Interviewer: The target is small ribosomal subunit protein uS8 from Candidatus Lambdaproteobacteria bacterium.

Target sequence: MTDPVADFLTHLRNATMRRHASVDTSSSKLKLEIARVFKEEGFIAGFTAYTNESGKARLAVELKYDEQGDSVIRGVKRISRPGLRRHAGYDEILPVYNGQGIAVVTTSQGVMTDQACRTHQVGGEILCHIW

Starting minibinder: SVLERNRKAAKQMAKELREAYEKLEFGEDDYDDFDEVQIALYTFLDIIDEHGDDEEERKKFFNELFDKLEKQAESATPKARRLIEIFLRNARKL

Computed backbone of the complex, before any changes:
């Protein structure tokens, strides 16, 4: 069973372990929404959606490292997968990594963090945890 | 309905887990064990959504989840073990 989101998250984790400056991968609406949340929460330095010379949609993610050279991303975990979807209400998502991480949730109001879910009182499908 | 009752009970359990988490003041050594409790909660919610009105199937999957948590509790940190005990106490009522 194919899981492009899991592949994306794996590419990010592997690239940070190898200390790469960036990751370039296929783009999709969902990957862009996840990248936006990661950027807003300070896990990545930035991202760029572009079309390559072959006309294919691409996503370039700029990775972020602290002053010691360690990855800002300490970990990432795919929660909901094809064949095992996982949903929760806004009040059923426990803090990730003592509040230092986030859950990324796709909701009827868009892709957002667990804290945004509590603020807007919406739940949805738990895409991943990142910390 | 049975499903509505079970969903309400699940929301109450999630609330109790959050309150206990806040009181127990988890440290960095506890996070791996706590992550497993978070996953168990997601699994519990899924079982209710998928099998909430089929008592035999629901109990079968709950027993598998509970057995895994009980084994985890044997090696968990004291704070995580307390959270697992709260989880199991509330979940077994369903």

Designer: Every structure and binding outcome here is computed rather than measured.

Interviewer: How does the binder fare with Lys11Arg and Arg18Lys, both in helix 1?

Designer: This mutant scores below the start. Arg11 still touches the target's Asp91 and Glu92 but lacks the lysine's salt bridges to them. Lys18 rests against target Pro95, which the arginine only grazed. The lost charge pairing may matter, though neither substitution is tested alone.

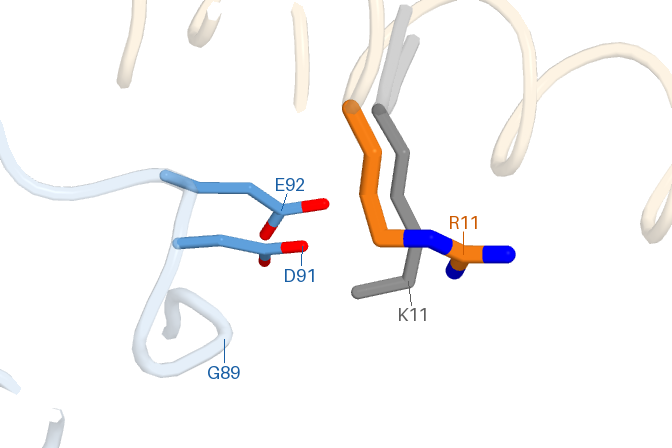
Lys11Arg, with the old side chain gray, the new one orange, and target Gly89, Asp91 and Glu92 blue. In every panel, a dashed line is a polar contact in that particular model; some don't hold up in repeat predictions, and the text doesn't count them.

Interviewer: What about Lys11Tyr with Arg18Glu?

Designer: That is a large predicted loss, and the binder cannot be placed reliably on the target. Both substitutions remove positive charge near the target's acidic Asp91 and Glu92, and glutamate adds a negative one, so poorer charge matching is a plausible cause.

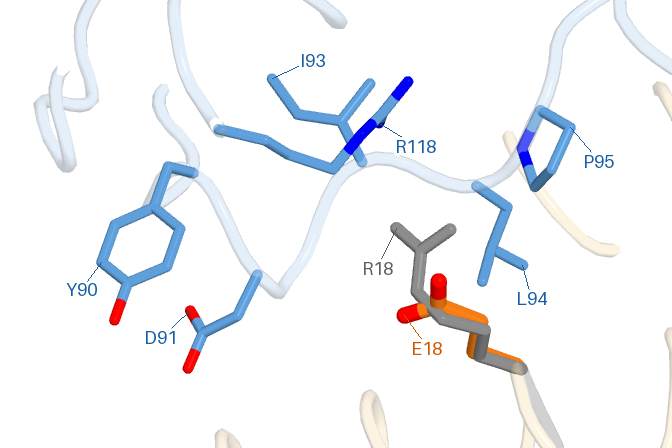
Arg18Glu, overlaid on the earlier design's pose, near target Asp91, Leu94, Pro95 and Arg118.

Interviewer: And Leu41Ala, in helix 2?

Designer: It scores far below the start. Leu41 lies against target Leu94, whereas the alanine mutant has no dependable bound arrangement. Shortening the side chain probably removes hydrophobic cover from that target leucine.

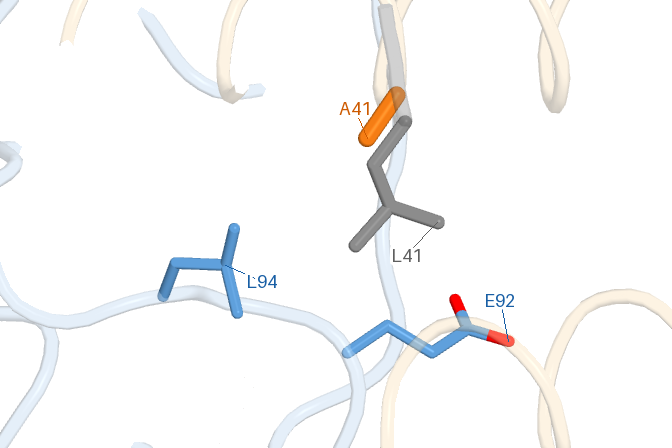
Leu41Ala beside target Glu92 and Leu94.

Interviewer: What happens when Lys11Arg comes with Asp46Gln, in helix 2?

Designer: The pair is predicted to be helpful and becomes the running best. Arg11 contacts target Asp91 and Glu92, retaining the salt bridge to Asp91. Gln46, like the aspartate, only brushes target Leu84 and Arg85, and now also Arg86. These small differences don't explain the gain, and neither substitution can take sole credit.

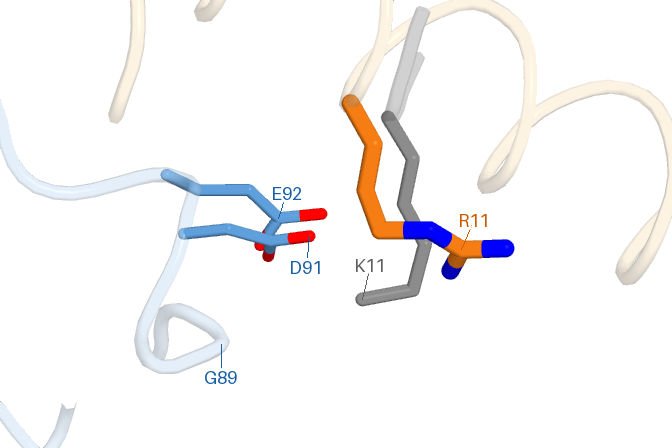
Lys11Arg near target Gly89, Asp91 and Glu92.

Interviewer: From there, how do Arg11His and helix 2's Leu45Phe do?

Designer: They score below the running best. His11 hydrogen-bonds to target Glu92 but gives up the Asp91 salt bridge, and binder Arg7 loses its own bridge to Glu92. Phe45 keeps the leucine's contact with target Glu92 but not with Ala88. Either substitution could be responsible.

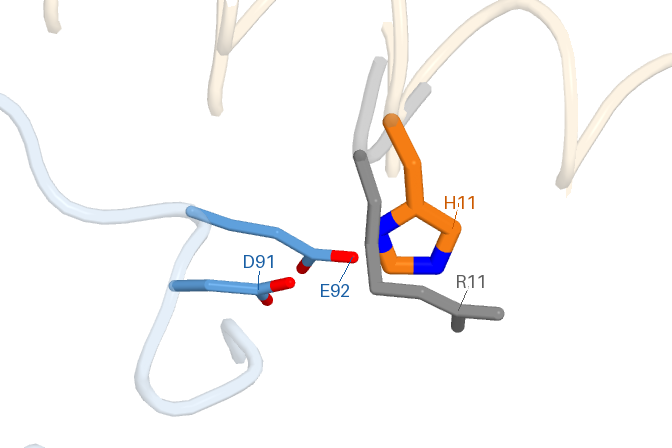
Arg11His beside target Asp91 and Glu92.

Interviewer: What does Leu17Tyr do in helix 1?

Designer: It is predicted to be very harmful. Leu17 is another side chain resting on target Leu94, and with tyrosine the binder's placement becomes uncertain. A larger ring with a polar tip may not fit this hydrophobic cluster.

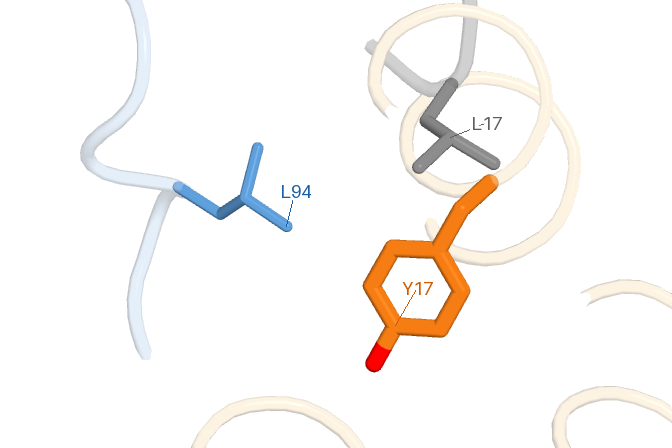
Leu17Tyr next to target Leu94.

Interviewer: How about Arg11His with Tyr42Phe, in helix 2?

Designer: Together they bring a large predicted loss, with no trustworthy complex to inspect. In the running best, Arg11 pairs with target Asp91, while Tyr42 touches target Ile79, Arg86, Ala88 and Ile126 and hydrogen-bonds to His129. The charge and the hydroxyl go together, so their effects can't be separated here.

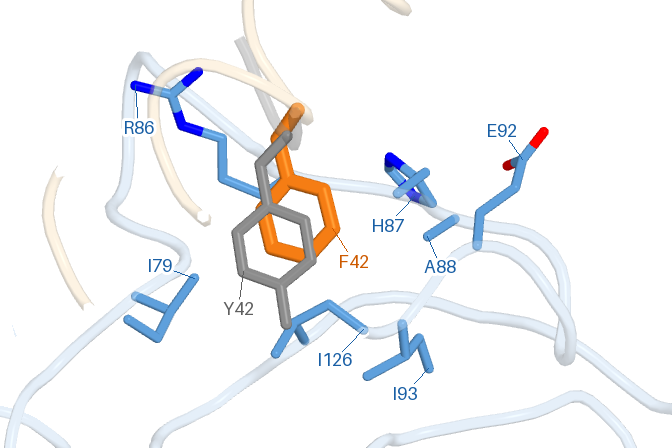
Tyr42Phe among target Ile79, Arg86, Ala88 and Ile126.

Interviewer: And Gln38Leu, on that same helix?

Designer: This mutant scores below the running best. Gln38 hydrogen-bonds to the target backbone at Glu92 and Leu94. Leucine touches target Leu94 and His129 but cannot make those bonds. Binder Tyr42 also changes partners, and binder Leu17 loses its contact with Leu94, suggesting that a branched nonpolar group here disturbs its neighbours.

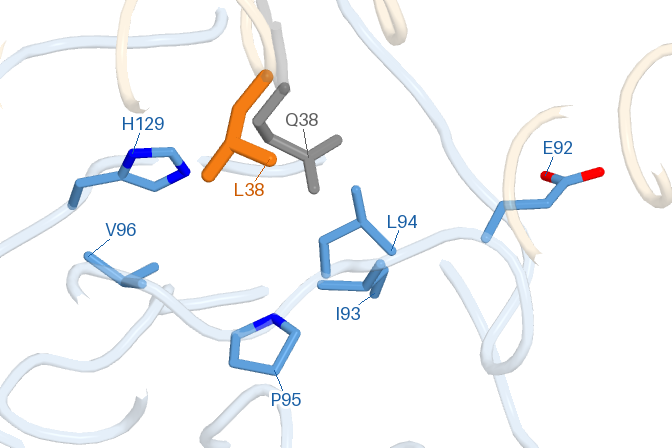
Gln38Leu near target Glu92, Leu94 and His129.

Interviewer: What does Arg11Tyr do alone?

Designer: The predicted loss is large. Tyrosine still lies against target Asp91 and Glu92, but the salt bridge to Asp91 disappears. This acidic patch seems to call for a positive charge, which an aromatic ring cannot supply.

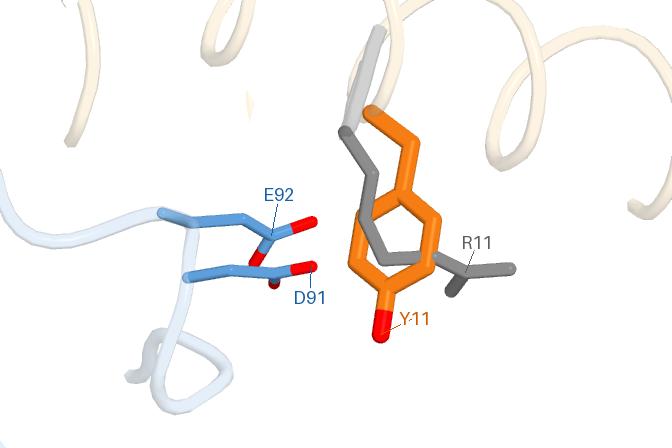
Arg11Tyr beside target Asp91 and Glu92.

Interviewer: How do Asp32Leu and Leu41Gln fare, both in helix 2?

Designer: They are predicted to be harmful. Asp32's hydrogen bond to target Tyr97 goes, and Leu32 finds no lasting partner. Gln41 keeps the contact with target Leu94 and adds a hydrogen bond to the Glu92 backbone. The cost could come from the missing Tyr97 bond or from greater polarity beside Leu94.

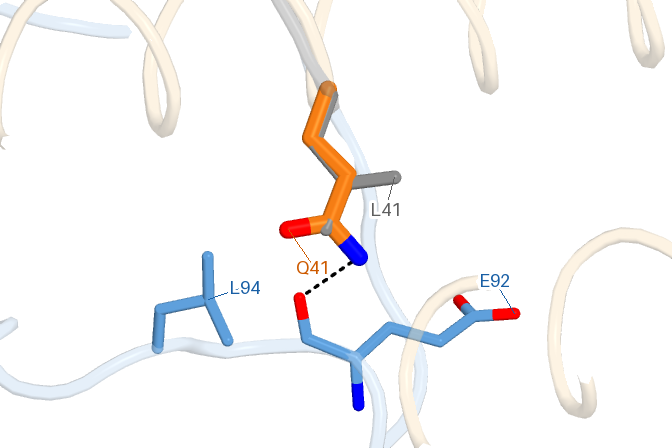
Leu41Gln with target Glu92 and Leu94.

Interviewer: What about Gln38Ala?

Designer: It scores above the running best and is carried forward. Alanine gives up the glutamine's backbone hydrogen bonds and only skims target Leu94 and His129. Meanwhile, binder Tyr21 trades a hydrogen bond to target Asn98 for bonds to the Pro95 and Tyr97 backbone, and binder Phe34 reaches target Val96. Although binder Leu17 and Asp35 lose contacts, a small residue may let the surfaces settle together in a way that glutamine and leucine don't.

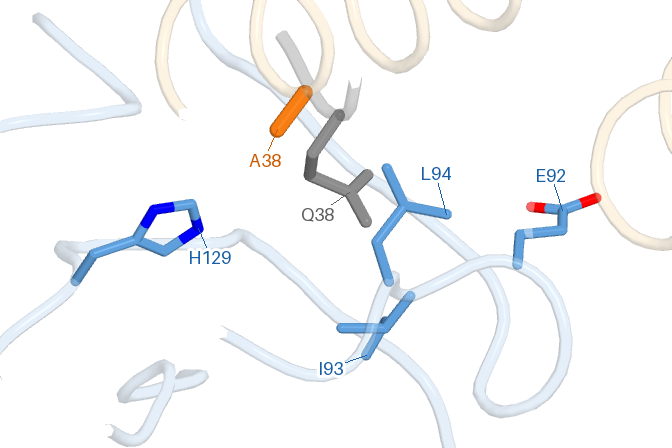
Gln38Ala near target Glu92, Ile93, Leu94 and His129.

Interviewer: What is the effect of Tyr42Ile?

Designer: It scores far below the new running best. Tyr42 now nestles among target Ile79, Arg86, Ala88, Ile93 and Ile126 and hydrogen-bonds to the Leu94 backbone. With isoleucine, no reliable binding mode emerges, perhaps because it has neither the reach nor the hydroxyl.

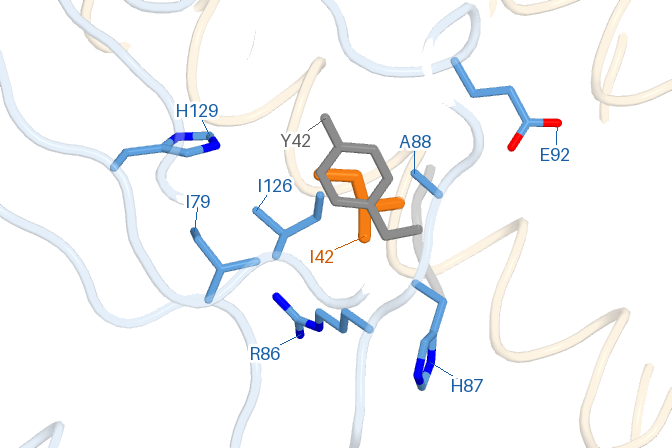
Tyr42Ile among target Ile79, Arg86, Ala88 and Ile126.

Interviewer: And Lys15Arg in helix 1, with Phe34Met in helix 2?

Designer: That combination is predicted to be very harmful. Arg15 forms a salt bridge to target Asp91, where lysine had no stable contact. Met34, however, loses the phenylalanine's hold on target Leu94, Val96, Tyr97 and His129. The missing ring is a plausible cause, but the pair doesn't isolate it.

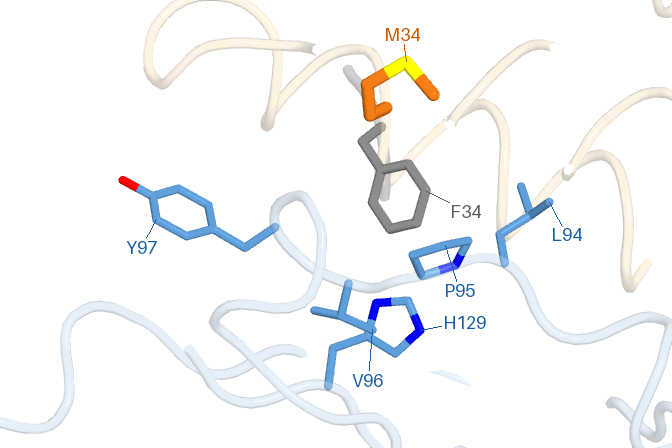
Phe34Met near target Leu94, Val96, Tyr97 and His129.

Interviewer: How does Tyr42Phe do by itself?

Designer: It gives a large predicted loss, and the binder's position is left unresolved. Only the hydroxyl is removed, which suggests that tyrosine's hydrogen bond, here to the backbone of target Leu94, matters beyond the packing of its ring.

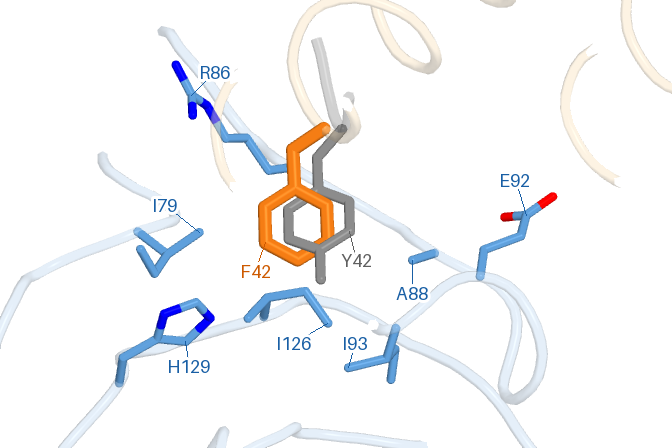
Tyr42Phe with target Ile79, Arg86, Ile93 and His129.

Interviewer: What about Arg18Met?

Designer: This is a predicted gain, and the mutant becomes the running best. Methionine lies on target Leu94 and Pro95 just as arginine did, and an uncharged side chain may suit that nonpolar surface better. Binder Tyr21 and Tyr31 also gain hydrogen bonds to target Asn98, while Tyr21 releases its bonds to the target backbone.

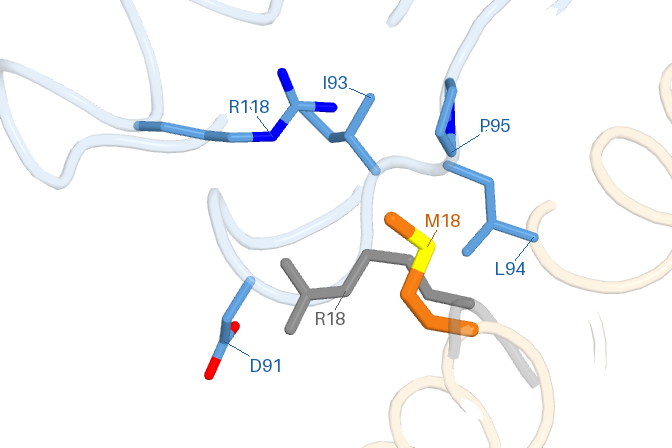
Arg18Met beside target Asp91, Leu94 and Pro95.

Interviewer: And Ile39Glu, in helix 2?

Designer: It scores far below the running best. Isoleucine sits against target Ile79 and Arg86. Glutamate still touches Ile79 and forms salt bridges to target Lys77 and Arg86, but these may not repay the cost of placing a charge against a hydrophobic residue.

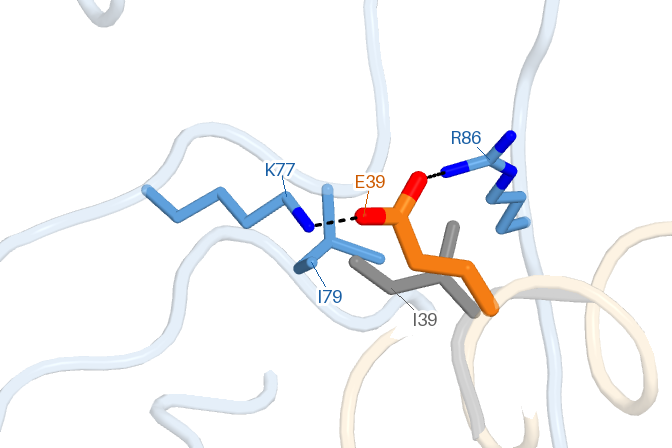
Ile39Glu among target Lys77, Ile79 and Arg86.

Interviewer: Which design is best overall?

Designer: The one carrying Lys11Arg, Arg18Met, Gln38Ala and Asp46Gln. It scores far above the start, and its interface is predicted with confidence.

Final sequence: SVLERNRKAARQMAKELMEAYEKLEFGEDDYDDFDEVAIALYTFLQIIDEHGDDEEERKKFFNELFDKLEKQAESATPKARRLIEIFLRNARKL

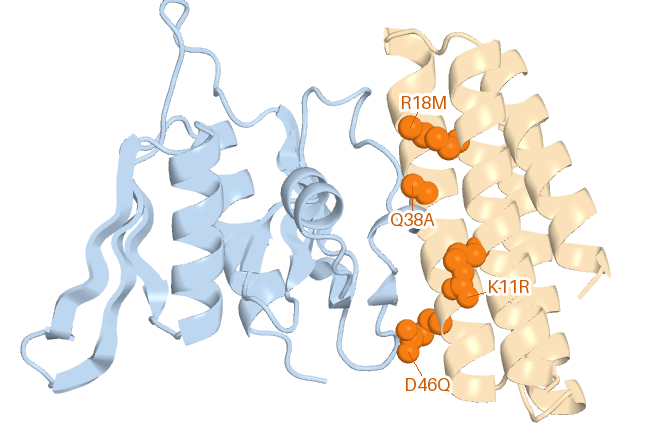
The final complex, with the target pale blue, the binder pale orange and the side chains that differ from the start as orange spheres.

Interviewer: What does this target want from a binder?

Designer: The predictions favor hydrophobic cover for the target loop around Leu94 and Pro95, supplied by binder Met18, Phe34 and Leu41, with a small alanine at 38. They favor tyrosine at binder position 42, for both its ring and its hydroxyl, and nonpolar isoleucine at 39 against target Ile79.

Around that centre, they favor a positive residue at binder position 11, facing target Asp91 and Glu92. Binder Tyr21, Tyr31 and Asp32 add modelled hydrogen bonds to target Tyr97 or Asn98, and binder Gln46 to target His87, though their separate contributions are unknown.

On the binder, the predictions argue against tyrosine at 11 or 17, leucine at 38, glutamate at 39, alanine at 41, and phenylalanine or isoleucine at 42. They also caution against trading hydrophobic packing for new salt bridges.